Client: One tyrosine stands out at this site. It is the only aromatic side chain among the target residues the binder meets, in a surface otherwise rich in charged and polar groups. The target is an ANTAR domain-containing protein from Alphaproteobacteria, and the binder is a nanobody.
The target sequence is: MVDGLRKDRVKPILETTISRYRAFARLKAELEEARSQLEERKLLDRAKLILMKARNIDEQTAYGLIRRTAMNEKKRLVEIAQSIITAAELLR
The starting nanobody sequence is: QVQLVESGGGLVQAGDSLRVSCAGSGFLFFRYAMGWFRQAPGKEREFVASIDNYDYIEYADSVRGRFTISRDNAESMMYLQMNSLKPEDTAVYYCAAIRDPALSYEEFARLAYWGQGTQVTVSS

In silico complex, binder last:
């Protein structure tokens, strides 16, 4: 039996290469998700601070207001946080 | 493949404590809001407690002050410490996970991933 292009060796090499590429792609995607959550938390922290100062309330109460507003308006938490930040900038 | 596996259920007497656990795999645990629900025989599944991915915690009124929810993102675990157990706490306890923490209960139930449940039985 003659393997002119070593087909029995090429397929395992390709499968290993694809598997390694997929592992790397998963790691990059996980890093992007972690970075995205960090950015979202930063926005939420800023919005909480604005509410805490404006209404003289603690952090848990401020977060609760943001969460309830997001639920009532059927929006994401970060959308409500951004709106609070934008409104605060306009009132300066 | 998303999987949620509950453990730690059992038979205890009224007044006892019990801790149930939920192990998550196949997803980025830190990105998900997590919750506990329970279903007693012949009743609808009801909310017990939740902890979202920004550490905001909610409890059903029936368990507030007796149950404590927590999570360990490094180990992909969520816990429910149940103190001062009552016979009415008898149910199958389900772990649930969902990406968007600001969903209504109906949307949560429809969109969440669910575990298989663990039985908690509290005798008089």
């Amino acid at each position: 039996m003659v393997d002119g292009l070593r087909k029995d060796r090429v397929k395992p090499i390709l499968e290993t290469t694809i598997s390694r590429y997929r592992a790397f792609a998963r790691l990059k995607a996980e890093l992007e998700e972690a970075r995205s959550q960090l950015e979202e938390r930063k926005l939420l922290d800023r919005a909480k601070l604005i509410l805490m100062k404006a209404r003289n309330i603690d952090e848990q109460t401020a977060y609760g207001l943001i969460r309830r507003t997001a639920m009532n308006e059927k929006k994401r938490l970060v959308e409500i946080a951004q709106s609070i930040i934008t409104a605060a900038e306009l009132l300066r | 493949q998303v999987q949620l596996v509950e453990s730690g259920g059992g038979l205890v007497q009224a007044g006892d404590s019990l801790r149930v656990s939920c192990a998550g795999s196949g997803f980025l645990f830190f990105r998900y809001a997590m919750g506990w629900f329970r279903q007693a025989p012949g009743k609808e599944r009801e909310f017990v407690a939740s902890i979202d991915n920004y550490d905001y915690i909610e409890y059903a009124d029936s368990v507030r002050g007796r149950f404590t929810i927590s999570r360990d993102n490094a180990e992909s675990m969520m816990y429910l410490q149940m103190n001062s157990l009552k016979p009415e706490d008898t149910a199958v306890y389900y772990c649930a996970a969902i990406r968007d923490p600001a969903l209504s209960y109906e949307e949560f139930a429809r969109l969440a991933y669910w575990g298989q449940g663990t039985q908690v039985t509290v005798s008089s």
How do the two meet?

Consultant: That tyrosine is Y63 of the target, and it lies against D52, Y54 and Y56 in the binder's CDR2. I number each chain sequentially from its first residue. CDR1 covers a largely acidic stretch of target helix, with L28 and F30 beside E33 and with R31 forming salt bridges to E33 and E40. CDR2 spans Q37, R41, L44, Y63 and R67. CDR3 reaches R67 and L77 through P101 and A102, while R99 pairs with E33. Please keep in mind that the structures and the binding outcomes here all come from computation, and none has been measured.

Client: A33 sits in CDR1 but has no steady contact with the target. If we make A to V at position 33, do we lose affinity?

Consultant: No, predicted affinity rises, so V33 joins the parent sequence. V33 has no steady target contact either, so the contacts don't explain the gain. An indirect effect on the binder itself is possible, but that is only an inference.

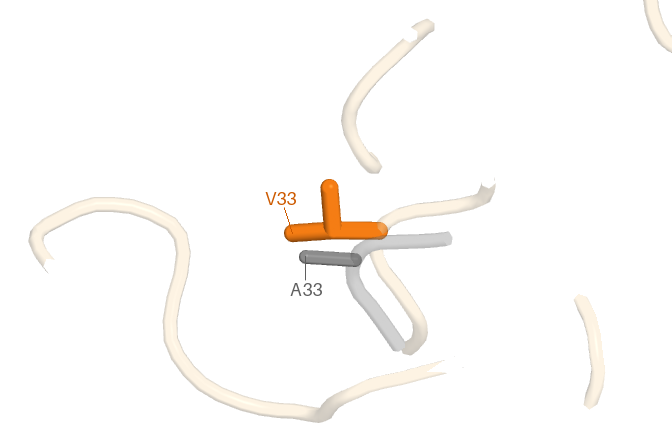
A to V at position 33, with the old side chain in gray and the new one in orange; no target residue, which would be blue, is close enough to be drawn. Dashes in these pictures mark polar contacts in a single prediction; some don't hold up in repeat predictions, and the text doesn't count them.

Client: In the current model, Y56 in CDR2 hydrogen-bonds to the target's K48 and E59 and lies against K48, E59 and Y63. Is Y to W at position 56 an upgrade?

Consultant: No, it is a predicted downgrade, and the parent sequence stays as it was. W56 shifts to Q60, Y63, G64 and R67, and the backbone of N53 loses its hydrogen bond to Q37. The larger ring system may fit less comfortably here, even though it touches plenty of the target.

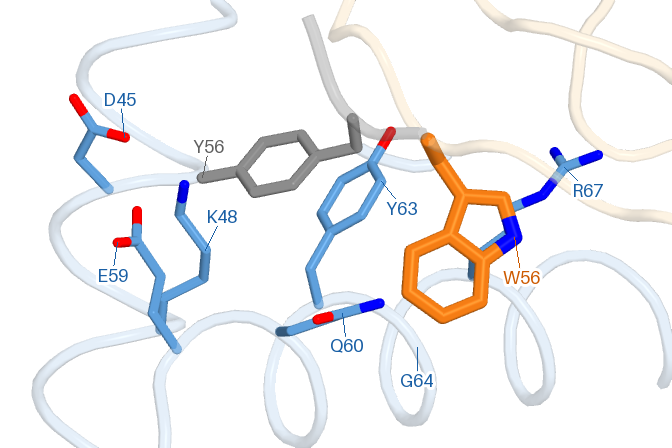
Y to W at position 56, shown with target residues K48, E59, Q60, Y63 and R67.

Client: A102, in CDR3, rests on the target's A70. May I ask you to tell me whether the A to G variant at position 102 binds the target less or more avidly than the parent sequence?

Consultant: Less avidly, according to the prediction, so A102 is kept. G102 makes a backbone-to-backbone hydrogen bond with M71, Y105 now touches M71, and D52 gains a salt bridge with R67. Against that, E58 loses its own salt bridge with R67, and the N53 backbone loses its hydrogen bond to R41. Glycine has no side chain to rest on A70, which may be part of the cost.

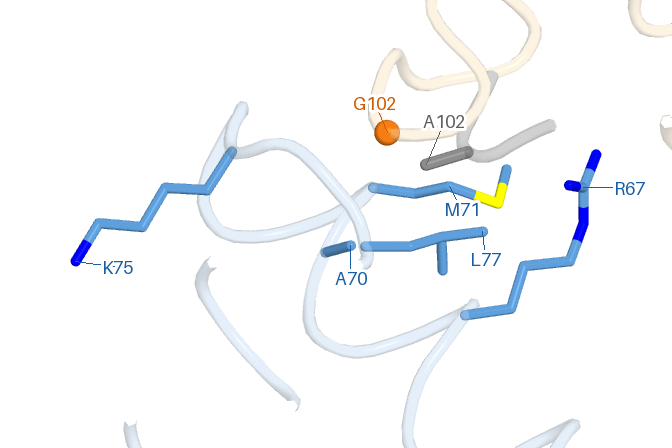
A to G at position 102, shown with target residues R67, A70, M71 and L77.

Client: F30, in CDR1, lies against E33, A34 and Q37 of the target, and its backbone hydrogen-bonds to Q37. Gain, loss or no change from F to K at position 30?

Consultant: A large predicted loss, so F30 stays in the parent sequence. The model finds no docking arrangement it can trust for this variant, so there are no new contacts to describe. Lysine gives up a broad nonpolar ring for a charged chain, and the nearby acid E33 apparently doesn't make up for that.

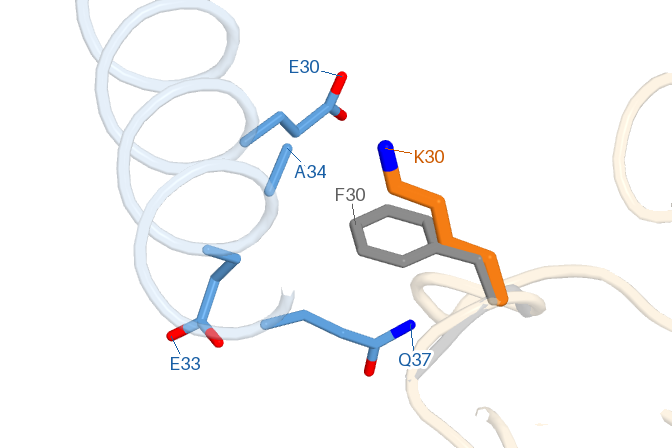
F to K at position 30, with the variant laid onto the earlier design's pose beside target residues E30, E33, A34 and Q37.

Client: Back to Y56, with its hydrogen bonds to K48 and E59 and its contact with Y63. If we make Y to M at position 56, do we lose affinity?

Consultant: No, predicted affinity is about the same, and the parent sequence is unchanged. M56 lies against E59, Q60 and Y63 without the tyrosine's hydrogen bonds. A flexible nonpolar side chain seems to be an adequate substitute here, so those bonds are probably not essential.

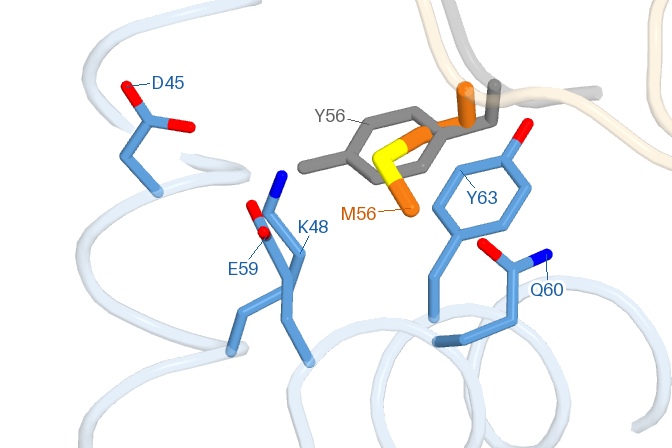
Y to M at position 56, shown with target residues K48, E59, Q60 and Y63.

Client: R31, in CDR1, has salt bridges with E33 and E40, hydrogen bonds to S36 and Q37, and contact along Q37. Is R to T at position 31 an upgrade?

Consultant: No, it is a severe downgrade by prediction, and R31 remains. T31 keeps only a hydrogen bond to E33 and some contact with Q37. Nearby, L28 gains contact with A34, but F30 lets go of E33 and Q37, including its backbone hydrogen bond. Threonine is short and uncharged, so it cannot replace the salt bridges to the two acids, which likely explains much of the drop.

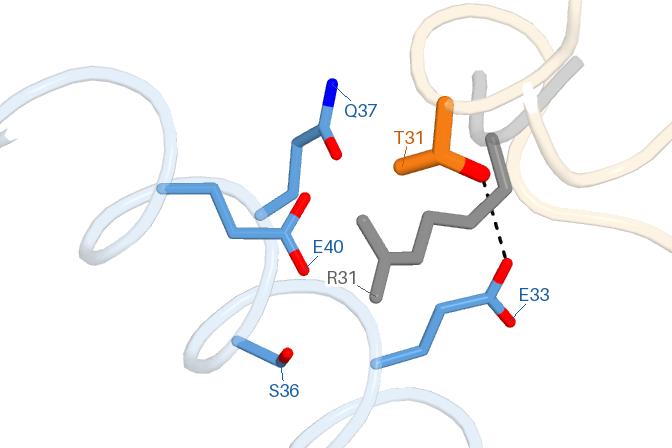
R to T at position 31, shown with target residues E33, S36, Q37 and E40.

Client: I98 is in CDR3, with no steady contact to the target. May I ask you to tell me whether the I to V variant at position 98 binds the target less or more avidly than the parent sequence?

Consultant: More avidly, according to the prediction, so the parent sequence now carries V98 along with V33. V98 still has no steady target contact. The visible change is elsewhere, where Y56 now also touches Q60, and that is too little to explain the gain.

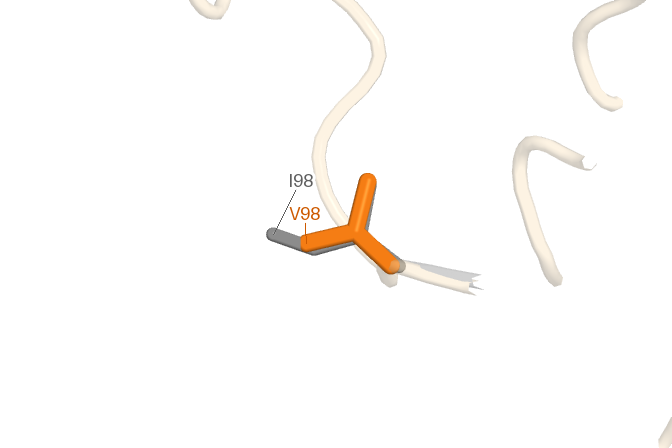
I to V at position 98; no target residue is close enough to be drawn.

Client: Y105, further along CDR3, has no steady target contact in the parent sequence. Gain, loss or no change from Y to P at position 105?

Consultant: No real change is predicted, and Y105 stays. P105 doesn't touch the target steadily either. E107 picks up a salt bridge with K74, while the backbone of I57 loses its hydrogen bond to Q60. Those shifts may offset each other.

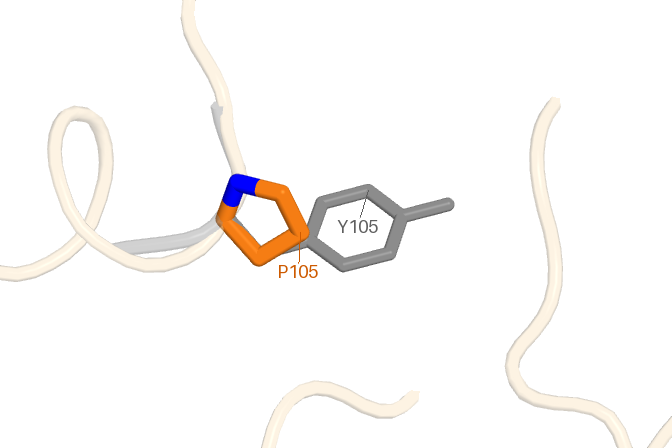
Y to P at position 105; no target residue is close enough to be drawn.

Client: Y54, in CDR2, touches Q37, E40, R41, L44, Y63 and L77, and hydrogen-bonds to E40. If we make Y to I at position 54, do we lose affinity?

Consultant: Yes, predicted affinity falls sharply, and Y54 is kept. I54 holds on to R41 alone. R31 gains contact with E33 but loses its hydrogen bond to S36, and the N53 backbone loses its bond to R41. Isoleucine is nonpolar but smaller than tyrosine and cannot hydrogen-bond through its side chain, so it probably leaves much of this surface uncovered.

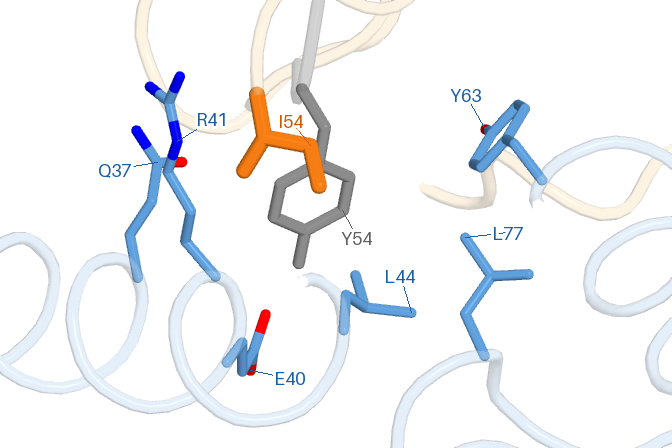
Y to I at position 54, shown with target residues Q37, E40, R41, L44, Y63 and L77.

Client: Next to it, N53 hydrogen-bonds to Q37 and R41 through its backbone, and to Q37 through its side chain as well. Is N to V at position 53 an upgrade?

Consultant: No, a downgrade is predicted, and the parent sequence keeps N53. V53 has only a faint contact with Q37 and R41, and all those hydrogen bonds are gone. R31 also loses its bond to S36, Y54 its contact with E40, and the I57 backbone its bond to Q60. Valine's side chain cannot hydrogen-bond, but losing the backbone bonds may matter too.

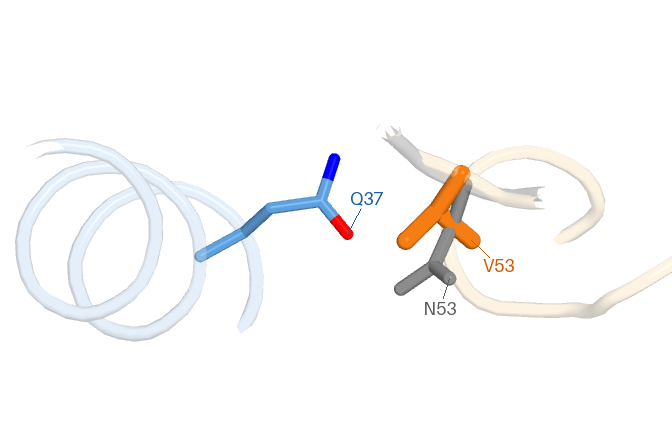
N to V at position 53, shown with target residue Q37.

Client: In the present parent sequence, Y56 lies against Q60 and Y63. May I ask you to tell me whether the Y to Q variant at position 56 binds the target less or more avidly than the parent sequence?

Consultant: About equally avidly, by prediction, so Y56 stays. Q56 still rests on Y63. R41 gains a hydrogen bond from the Y54 backbone and a salt bridge with D55, while R31 loses S36 and E58 loses its salt bridge with R67. A mid-sized polar side chain appears tolerable here, as the nonpolar methionine is.

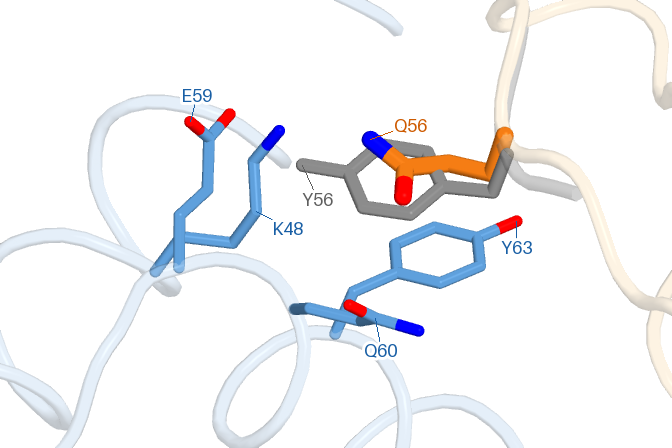
Y to Q at position 56, shown with target residues K48, E59, Q60 and Y63.

Client: L28, in CDR1, lies against E30 and E33. Gain, loss or no change from L to M at position 28?

Consultant: No meaningful change is predicted, and L28 stays. M28 keeps E30 and E33 and adds A29. The two side chains are both nonpolar and similar in size, so a close match is reasonable.

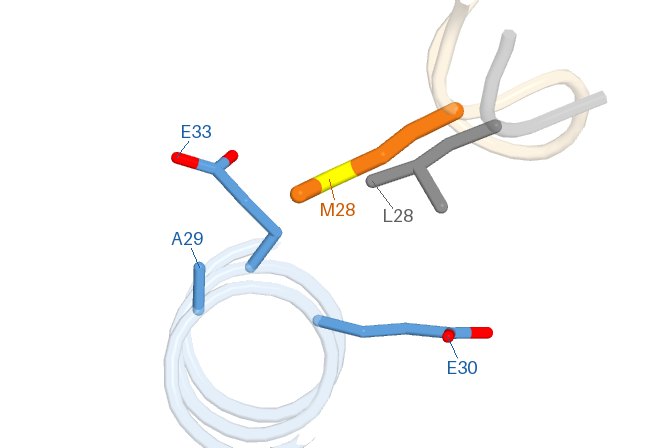
L to M at position 28, shown with target residues A29, E30 and E33.

Client: With the same L28 contacts to E30 and E33 in place, if we make L to I at position 28, do we lose affinity?

Consultant: No, predicted affinity is more or less kept, and the parent sequence doesn't change. I28 touches the same two glutamates. R31 gains contact with E33, and the I57 backbone loses its bond to Q60. Another nonpolar side chain of the same size seems to do the same job.

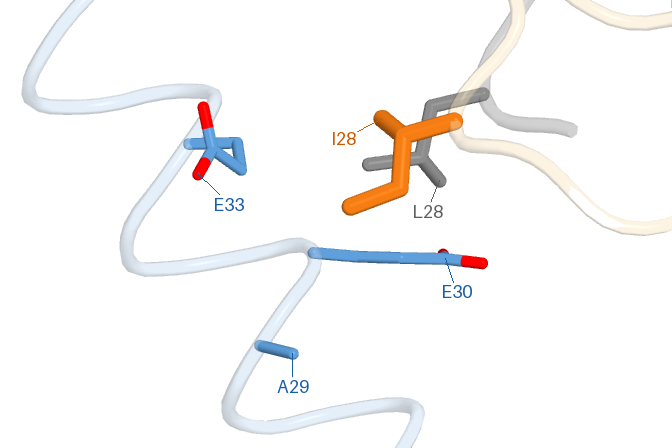
L to I at position 28, shown with target residues A29, E30 and E33.

Client: Those glutamates are negative, so a positive charge might look natural opposite them. Is L to K at position 28 an upgrade?

Consultant: No, the prediction is a downgrade, and L28 remains. K28 still lies along E30 and E33, but the model shows no salt bridge to either. The R31 side chain gains a hydrogen bond to the backbone of E33 and loses the one to S36, and the I57 backbone again loses Q60. The replacement trades a nonpolar side chain for a charged one, which may cost more than the nearby acids return.

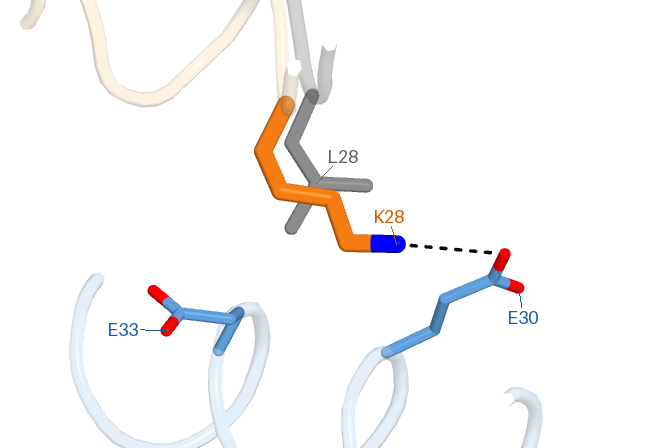
L to K at position 28, shown with target residues E30 and E33.

Client: L103, in CDR3, reaches R67 with a hydrogen bond from its backbone. May I ask you to tell me whether the L to E variant at position 103 binds the target less or more avidly than the parent sequence?

Consultant: Far less avidly, according to the prediction, so L103 is kept. E103 comes only loosely near M71 and K74. The backbone bonds from positions 101 and 103 to R67 both disappear, and A102 leaves A70, although D52 gains a salt bridge with R67. Putting a charge in place of a nonpolar side chain may unsettle this part of the loop.

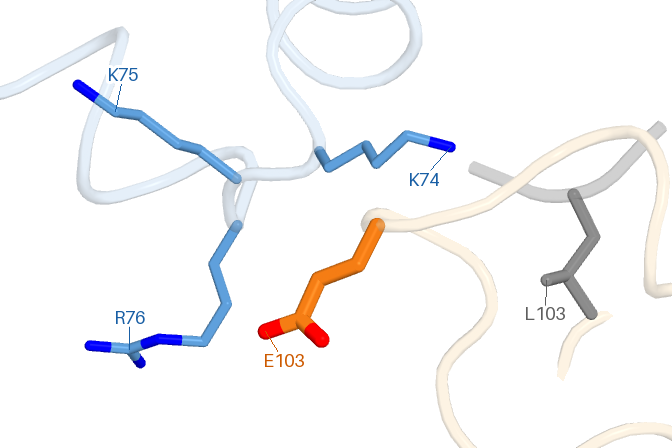
L to E at position 103, with the old binder laid onto the new pose near target residues K74, K75 and R76.

Client: Y54 again, with its wide contact from Q37 to L77 and its hydrogen bond to E40. Gain, loss or no change from Y to R at position 54?

Consultant: A large predicted loss, and Y54 stays in the parent sequence. The model cannot settle on a believable placement, so the new contacts are unknown. Arginine is long but brings a positive charge close to R41 and lacks an aromatic ring, and either could hurt.

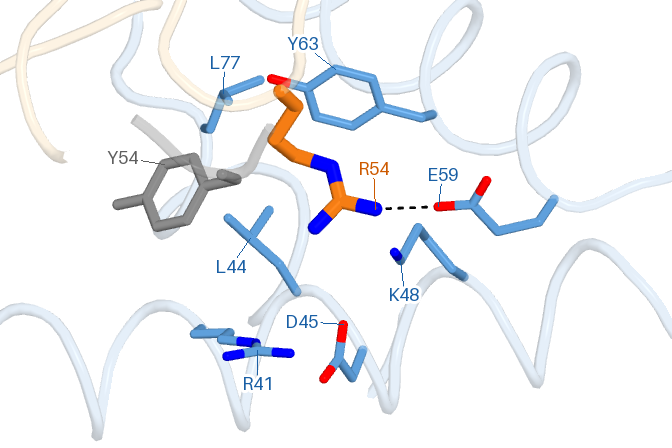
Y to R at position 54, shown with target residues R41, L44, Y63 and L77.

Client: A102 touches A70, and L77 is nearby. If we make A to I at position 102, do we lose affinity?

Consultant: Yes, predicted affinity falls, and A102 is retained. I102 touches both A70 and L77, so the listed contacts don't explain the loss. The extra bulk may be hard to accommodate.

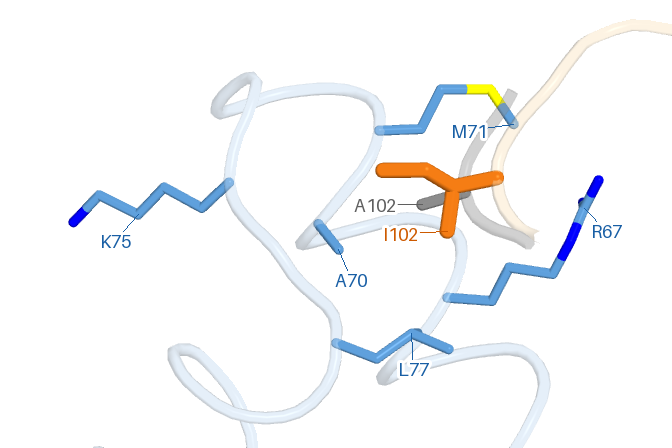
A to I at position 102, shown with target residues R67, A70, M71 and L77.

Client: D52, in CDR2, hydrogen-bonds to Y63 and lies against it. Is D to L at position 52 an upgrade?

Consultant: No, it is a steep downgrade by prediction, so D52 stays. No docked arrangement is reliable enough to read new contacts from. Leucine's side chain can neither hydrogen-bond to Y63 nor carry a negative charge near R67, a plausible reason for the drop.

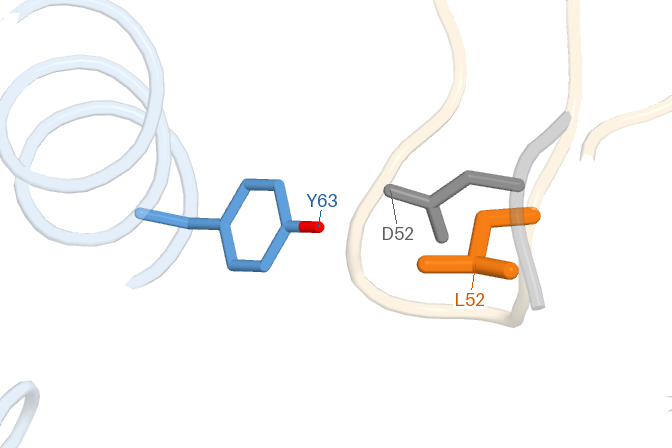
D to L at position 52, with the variant laid onto the earlier design's pose beside target residue Y63.

Client: N53 has its backbone bonds to Q37 and R41, plus the side-chain bond to Q37. May I ask you to tell me whether the N to G variant at position 53 binds the target less or more avidly than the parent sequence?

Consultant: About equally avidly, by prediction, and N53 is kept. G53 preserves the backbone bonds to both Q37 and R41. D55 gains a salt bridge with R41, while R31 loses its hydrogen bond to Q37. Since valine loses the backbone bonds and does worse, the backbone may matter more here than the asparagine side chain.

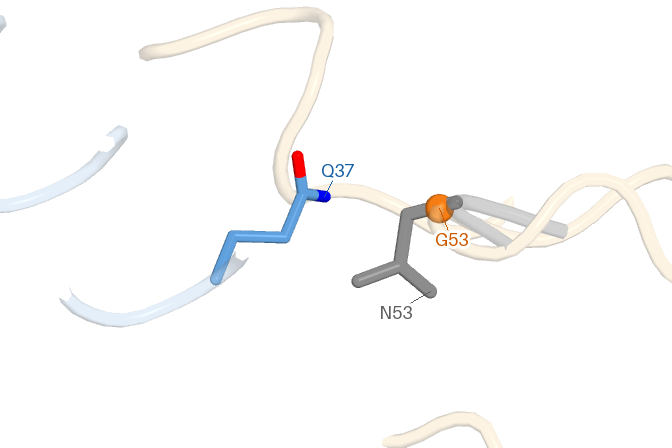
N to G at position 53, shown with target residue Q37.

Client: Which sequence stands as the overall best?

Consultant: The parent sequence with V33 and V98, predicted to bind far better than the starting design, though its modelled interface is only moderately confident.
The final nanobody sequence is: QVQLVESGGGLVQAGDSLRVSCAGSGFLFFRYVMGWFRQAPGKEREFVASIDNYDYIEYADSVRGRFTISRDNAESMMYLQMNSLKPEDTAVYYCAAVRDPALSYEEFARLAYWGQGTQVTVSS

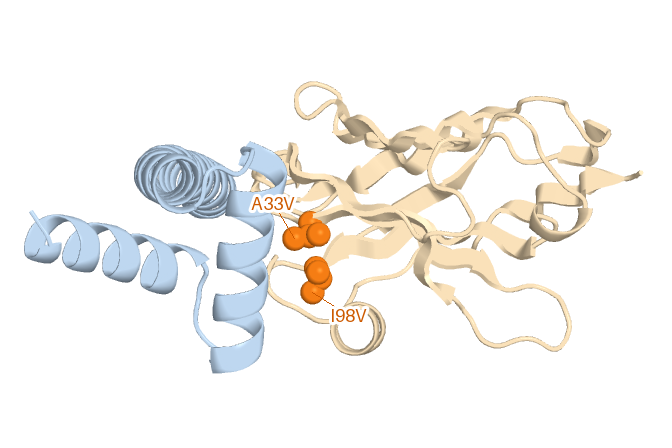
The whole final complex, with the target in pale blue, the binder in pale orange, and the side chains that differ from the start as orange spheres.

Client: So what does this target want from a binder?

Consultant: The predictions favor a positive, long side chain at position 31, where R31 meets the acids E33 and E40. Beside it they favor an aromatic F30 and a nonpolar residue at 28; lysine does worse at both, despite the glutamates nearby.

In CDR2, Y54 looks central, since neither a smaller nonpolar residue nor a charged one replaces it across Q37, R41, L44, Y63 and L77. D52 suits Y63, and leucine there is heavily penalized. Position 53 should let its backbone reach Q37 and R41, which asparagine and glycine do and valine does not. Position 56 is forgiving: tyrosine, methionine and glutamine score alike in prediction, but tryptophan is worse.

In CDR3, the predictions favor small A102 over both glycine and isoleucine, and nonpolar L103 over glutamate. The salt bridges of R99 with E33 and of E58 with R67 look sensible, but no replacement tests either residue directly. Finally, V33 and V98 improve the prediction without steady target contact, so residues behind the interface deserve attention too, even when the contacts can't say why.